# Changing a nanobody's loops against a Trm112 family protein

The starting design is a nanobody that sits with all three CDR loops against its target, a Trm112 family protein from the TACK group of archaea. All structures and binding effects here are computational inferences, not observations.

Target: MKYRLINFLICPSCKAYPLELKAFRVEHFKNRVFKLKPCDLYCGYEEKYVKDIGEENLKCSECIKYEIIDGYLRCSKCGEWYPIVNGIVIMHIGDMRPKKVIKEFIEKYRDRIPSELIEKELARY

Starting nanobody: EVQLVESGGGLVQTGDSLRLSCAASGSIYDFSAAAWFRQAPGKQRELVARVRQPGPIDYADFAKVRFTISRDTAKQTVYLQMSSLRPEDTAVYYCAVRDFGKWYWGQGTQVTVSS

Here is the predicted structure of the unmutated complex.
Amino acid sequence: MKYRLINFLICPSCKAYPLELKAFRVEHFKNRVFKLKPCDLYCGYEEKYVKDIGEENLKCSECIKYEIIDGYLRCSKCGEWYPIVNGIVIMHIGDMRPKKVIKEFIEKYRDRIPSELIEKELARY
Amino acid sequence: EVQLVESGGGLVQTGDSLRLSCAASGSIYDFSAAAWFRQAPGKQRELVARVRQPGPIDYADFAKVRFTISRDTAKQTVYLQMSSLRPEDTAVYYCAVRDFGKWYWGQGTQVTVSS
Repeated sequence: MKYRLINFLICPSCKAYPLELKAFRVEHFKNRVFKLKPCDLYCGYEEKYVKDIGEENLKCSECIKYEIIDGYLRCSKCGEWYPIVNGIVIMHIGDMRPKKVIKEFIEKYRDRIPSELIEKELARY
Repeated sequence: EVQLVESGGGLVQTGDSLRLSCAASGSIYDFSAAAWFRQAPGKQRELVARVRQPGPIDYADFAKVRFTISRDTAKQTVYLQMSSLRPEDTAVYYCAVRDFGKWYWGQGTQVTVSS
């Protein structure tokens, strides 16, 4: 997952924006070149709205060089969480959540995930 | 609640080195970033350096060469090593941590650099 994806994501449960990132593993790809439009609403790299930074002050050429491999997104409104597993964010809700994948992710990062999120997730099963 | 206590500020001479420390109550390991900001009289608070957990370290242009941010997760502490200090580095230095889009601030420590 790239930081810029956060510009396009809303909470699938409650529609809140933006989702908040906790990264556990990030990889650096120094040879990536930014050839896209800058984010128009929210800068996931600076964790600020673009209007508060100014478009000319965005660091998109540095932002593109990073890939979030493991971590999660959290909704500040409803408290729901969405694991990032091997570069792919799991945006499923309710019974559509991939139980085995998320359980394995919790075992890998148990000490990095708030216990209330673990308890809530495991209580679904 | 997170509480941050800065230390290591003071009066120094041009060219001196100084190490700022910030102790967190609660784990700063759990926060998405730790940072040092500074505010000179009559100016806006500005980023000096940020260390992401994990991710890149960011420095302001004035700090890239002379300042180093670091963390000691065992001591729950973030540091700012400042070298080759100049009178324009005179400011209140604030430790900050970021959790889910919000900065939590220390009370600040004064750094004064005389000519």

Numbering is sequential along each chain, without antibody-specific conventions. In the binder's CDR2, Pro54 lies along target residues Ala23 to Val26, and Pro56 rests on the target's Tyr45 and Tyr66. Binder Arg50, Arg98 and Asp99 form salt bridges with the target's Glu46, Glu47 and Lys22, respectively. Each step changes one binder residue in the running best.

## Step 1: F100Y

According to the structural model, F100Y decreases binding. In CDR3, Phe100 packs against Glu20, Lys22, Tyr72 and Arg74 on the target's strands, whereas the tyrosine variant has no reliable pose. The added hydroxyl may be hard to accommodate there.

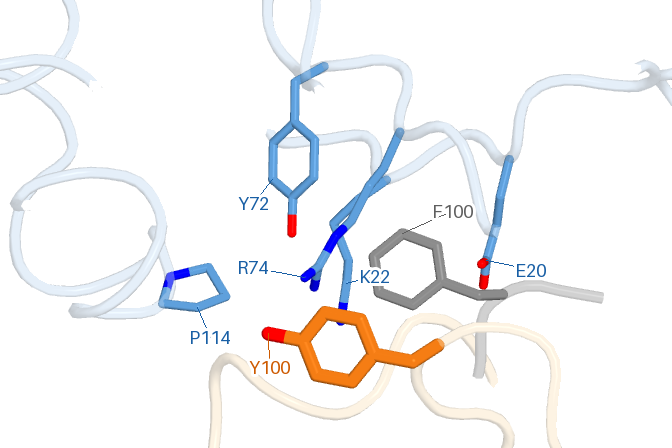
F100Y, with the old side chain gray, the new one orange, and target Glu20, Lys22, Tyr72 and Arg74 blue. These views use one predicted model apiece and draw its polar contacts as dashes; some don't hold up in repeat predictions, and the text doesn't count them.

## Step 2: R98E

The model says R98E weakens the interface. CDR3's Arg98 pairs with target Glu47, and with glutamate the binder's placement becomes uncertain. A negative charge facing this acidic loop is probably repelled.

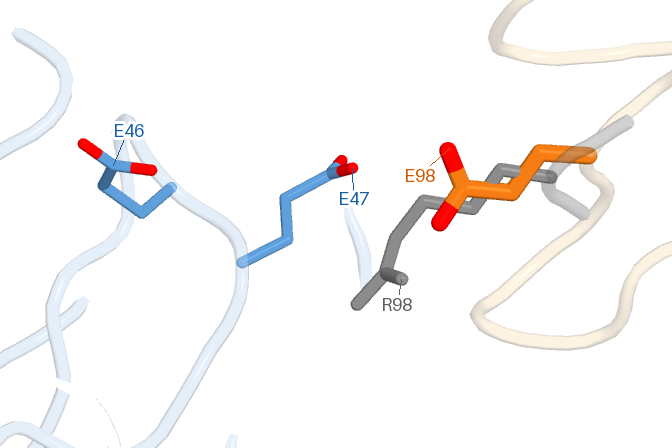
R98E near target Glu46 and Glu47.

## Step 3: R98H

R98H is a probable wash. Histidine only grazes target Glu47, giving up arginine's salt bridge, which suggests the bridge is dispensable in this design. Arg98 stays.

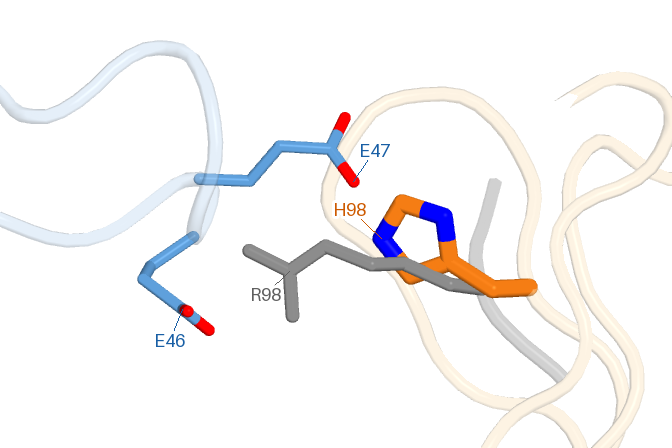
R98H near target Glu46 and Glu47.

## Step 4: G55Y

With G55Y, the target is predicted to be held more weakly. Gly55, between CDR2's two prolines, just brushes target Val26, and the variant finds no convincing pose. This turn may depend on glycine's backbone freedom.

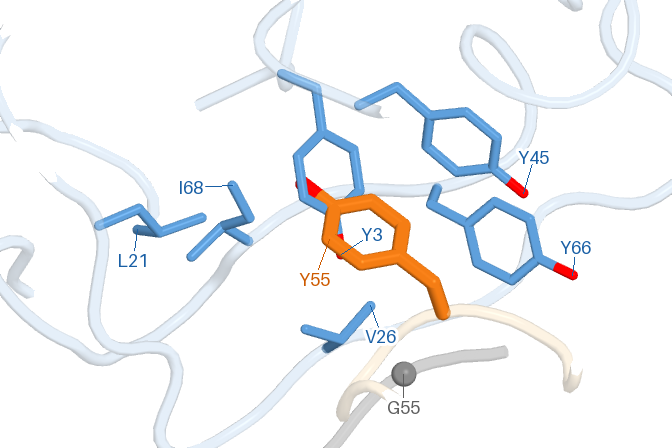
G55Y overlaid on the earlier pose, near target Tyr3, Val26, Tyr45 and Tyr66.

## Step 5: F100M

The computed verdict on F100M is beneficial. Methionine keeps the packing on target Glu20 and Arg74 but lets go of Lys22 and Tyr72, and binder Asp99 loses its bridge to Lys22. These losses don't explain the gain, though a flexible, nonpolar chain may fit better than a rigid ring. This becomes the running best.

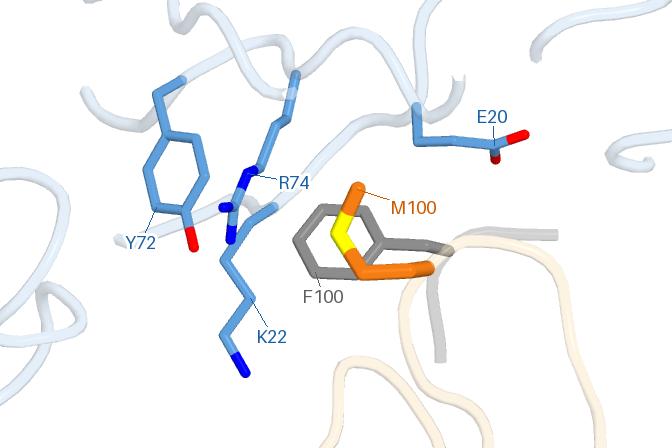
F100M among target Glu20, Lys22, Tyr72 and Arg74.

## Step 6: P56V

For P56V, the model gives impaired binding. Valine keeps proline's contact with target Tyr45 but loses Tyr66, and the pose shifts. Binder Ser32, Arg52 and Gln53 gain polar contacts, while Pro54 comes off target Ala23, Phe24 and Arg25. Proline's rigidity may help seat the loop.

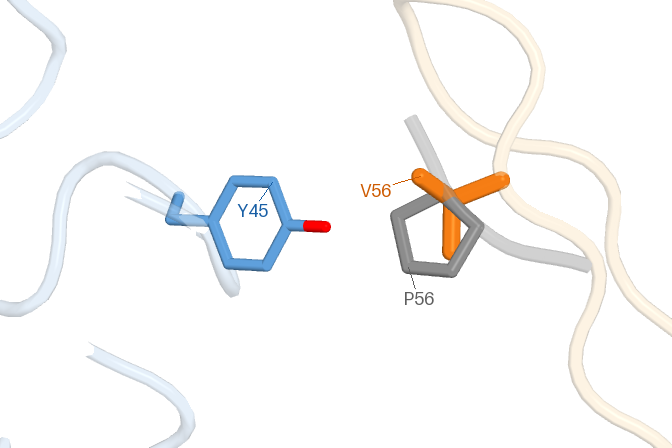
P56V beside target Tyr45, with the old binder overlaid on the new pose.

## Step 7: G55A

In the structural model, G55A sharply decreases binding. Gly55 lightly touches target Tyr3 and Val26, and alanine leaves no dependable pose. That a methyl costs more than tyrosine did, albeit in an earlier design, points toward backbone geometry rather than bulk alone.

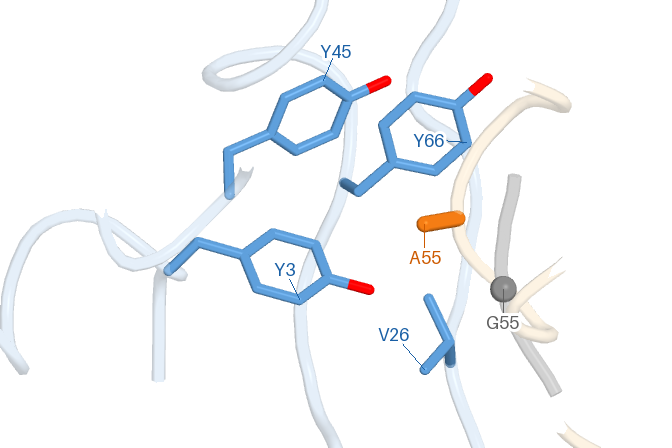
G55A overlaid on the earlier pose, near target Tyr3, Val26, Tyr45 and Tyr66.

## Step 8: G101K

The model says G101K greatly weakens the interface. CDR3's Gly101 makes a backbone hydrogen bond to target Glu20, and the lysine variant cannot be placed with confidence. Despite the nearby acid, a side chain here may disturb the loop's close approach.

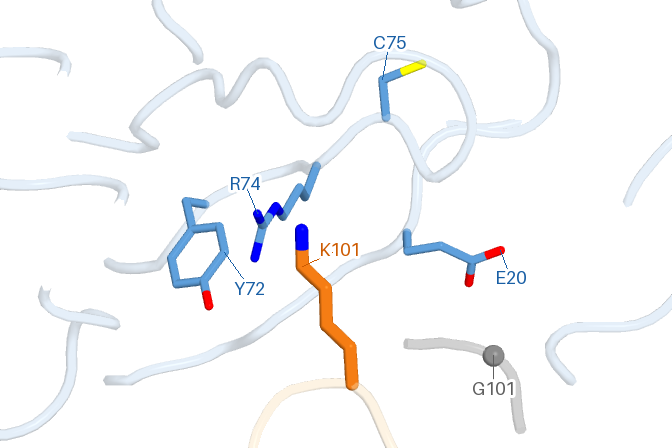
G101K overlaid on the earlier pose, near target Glu20, Tyr72 and Arg74.

## Step 9: R52K

R52K is a probable improvement. Like arginine, this CDR2 lysine packs on target Tyr45 and hydrogen-bonds to its backbone, while binder Gly101 loses its bond to target Glu20. The contacts offer no clear reason for the gain. Lys52 joins Met100 in the running best.

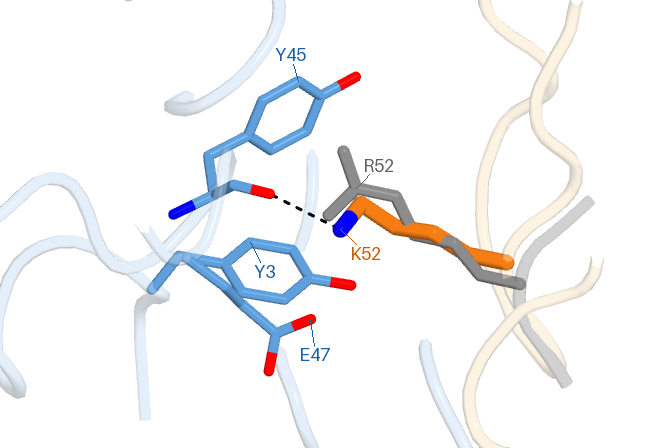
R52K near target Tyr3, Tyr45 and Glu47.

## Step 10: P54I

With P54I, expect the target to be held far more weakly. Pro54 lies along target Ala23 to Val26, and isoleucine yields no settled pose. It may be too large for this spot.

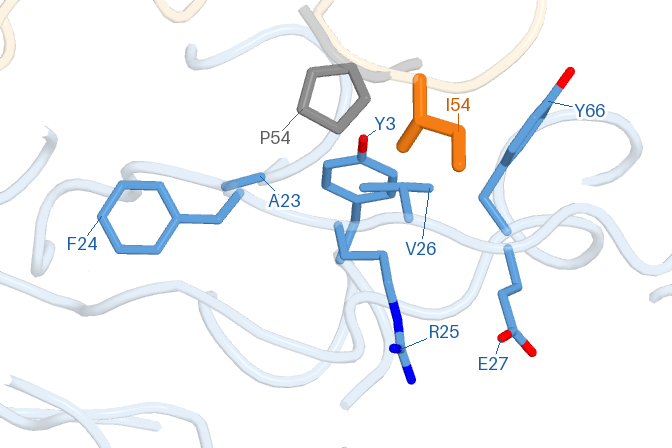
P54I overlaid on the earlier pose, near target Ala23 to Glu27, Tyr3 and Tyr66.

## Step 11: R98Y

R98Y is computed to be strongly detrimental. Arg98 now engages target Glu47 through packing, a salt bridge and a hydrogen bond to its backbone; with tyrosine, the pose is unresolved. Since histidine was tolerated earlier, the larger ring may matter as well as the lost charge.

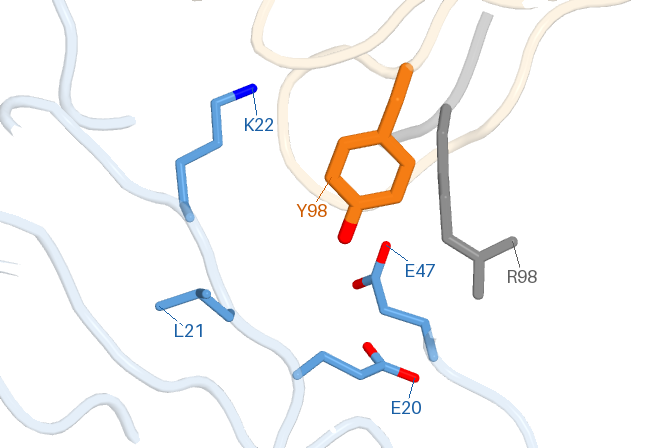
R98Y overlaid on the earlier pose, near target Glu20, Lys22 and Glu47.

## Step 12: D58F

The prediction for D58F is severely impaired binding. CDR2's Asp58 packs against target Tyr45 and hydrogen-bonds to it, while the variant lacks a credible pose. Phenylalanine cannot make that bond and presumably crowds a polar site.

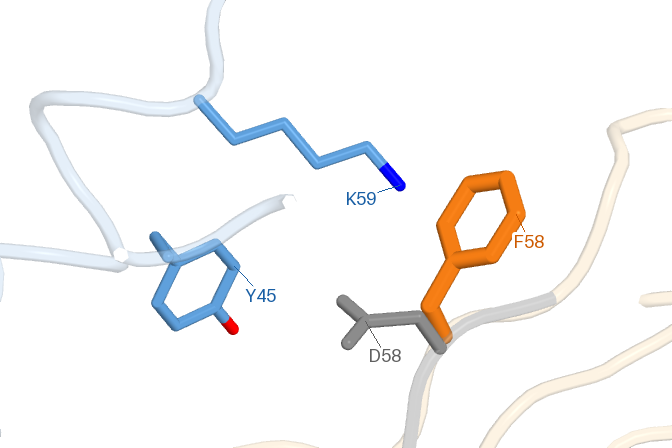
D58F overlaid on the earlier pose, near target Tyr45 and Lys59.

## Step 13: P56F

According to the model, P56F decreases binding steeply. Pro56 rests on target Tyr45 and Tyr66, and phenylalanine leaves the docking uncertain. As with valine, losing proline's backbone constraint may be the trouble, here compounded by bulk.

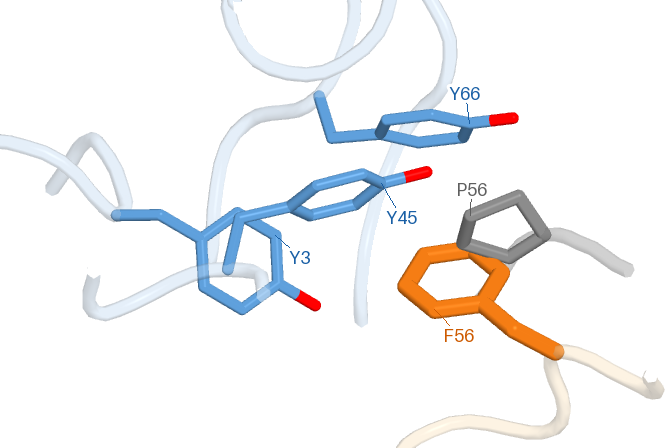
P56F near target Tyr3, Tyr45 and Tyr66.

## Step 14: P54V

The model says P54V strengthens the interface. The pose shifts: valine keeps target Val26 but trades Ala23, Phe24 and Arg25 for Tyr3 and Tyr66. Binder Asp30 leaves target Lys22 for Phe24, Ser32 hydrogen-bonds to target Glu47, and Lys52 swaps its bond to the Tyr45 backbone for a salt bridge with target Glu46. Binder Pro56 also comes off Tyr45.

One carbon smaller than isoleucine, valine seems to fit a compact hydrophobic patch, though the wider rearrangement may contribute. Val54 enters the running best.

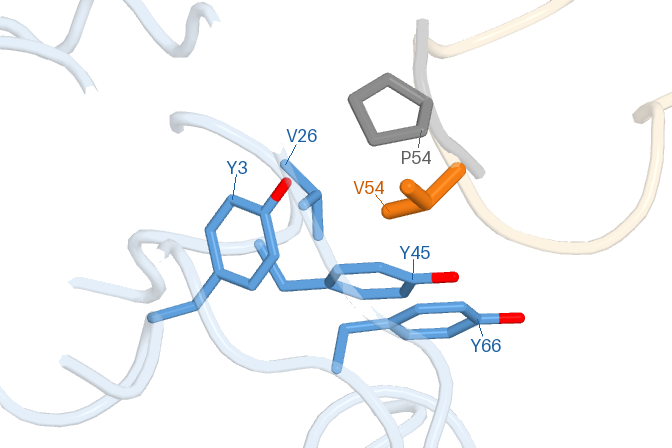
P54V near target Tyr3, Val26, Tyr45 and Tyr66, with the old binder overlaid on the new pose.

## Step 15: G101R

G101R is a probable impairment. Gly101 has regained its backbone bond to target Glu20. Arginine instead forms a salt bridge with Glu20, hydrogen-bonds to target Tyr42, and packs on both and on target Pro18. Those added contacts don't explain the decline; as with lysine, the loop may need glycine.

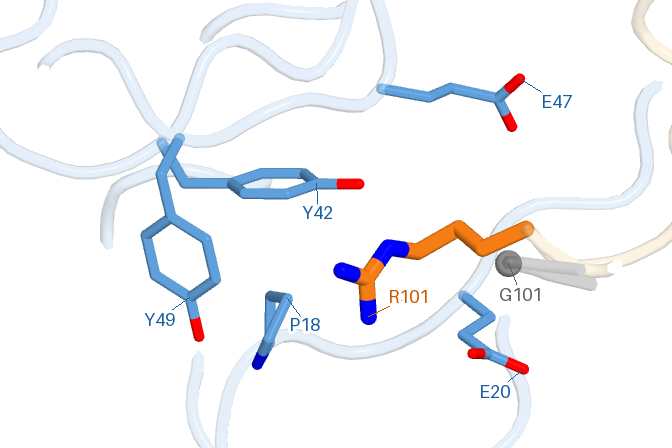
G101R among target Pro18, Glu20 and Tyr42.

## Step 16: M100H

With M100H, the predicted hold on the target is much weaker. Met100 now packs across target Glu20, Leu21, Lys22, Tyr72 and Arg74, and histidine gives no trustworthy pose. Like tyrosine, it brings a polar ring to a site that apparently prefers nonpolar contact.

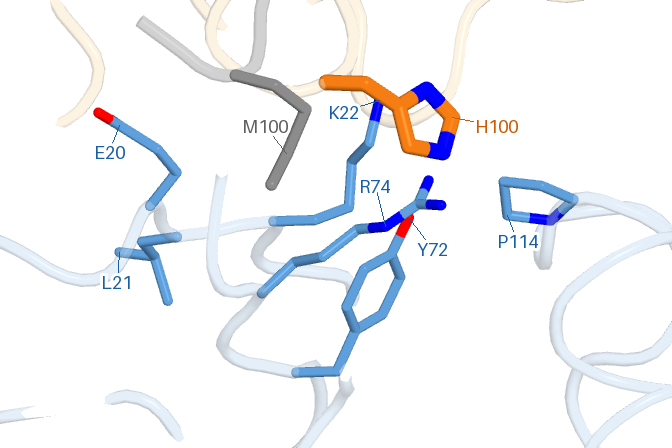
M100H overlaid on the earlier pose, near target Glu20, Leu21, Lys22, Tyr72 and Arg74.

## The design carrying R52K, P54V and F100M

The overall best combines these three changes. It is predicted to bind far better than the start, with moderate confidence in the modelled interface.

Final nanobody: EVQLVESGGGLVQTGDSLRLSCAASGSIYDFSAAAWFRQAPGKQRELVARVKQVGPIDYADFAKVRFTISRDTAKQTVYLQMSSLRPEDTAVYYCAVRDMGKWYWGQGTQVTVSS

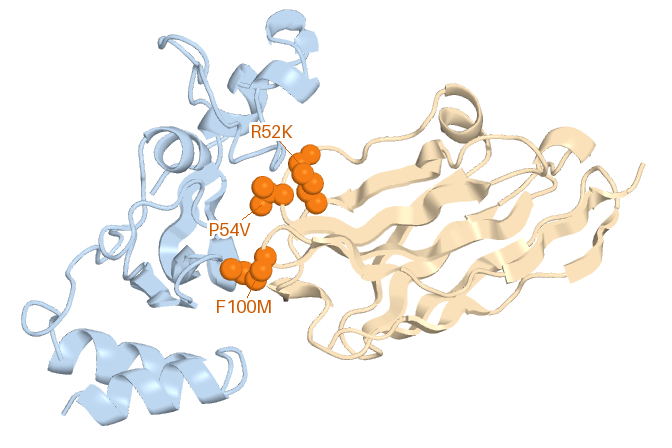
The final complex, with the target pale blue, the binder pale orange and the changed side chains as orange spheres.

## What this target wants

The predictions favor two nonpolar anchors on the binder: a compact valine at 54 against target Tyr3, Val26 and Tyr66, and a flexible methionine at 100 across the strand surface around target Glu20, Tyr72 and Arg74.

They also favor complementary charges. Binder Arg50, Lys52 and Arg98 meet the target's acidic Glu46 and Glu47, although histidine was tolerated at 98. Binder Asp30, Asp58 and Asp99 pair with target Arg112, Lys59 and Lys22, respectively; of these aspartates, only Asp58 was varied.

Finally, the models favor keeping binder Gly55, Pro56 and Gly101, probably for loop shape. They argue against isoleucine at 54, phenylalanine at 58, glutamate or tyrosine at 98, polar rings at 100, and long basic side chains at 101, even when these add contacts.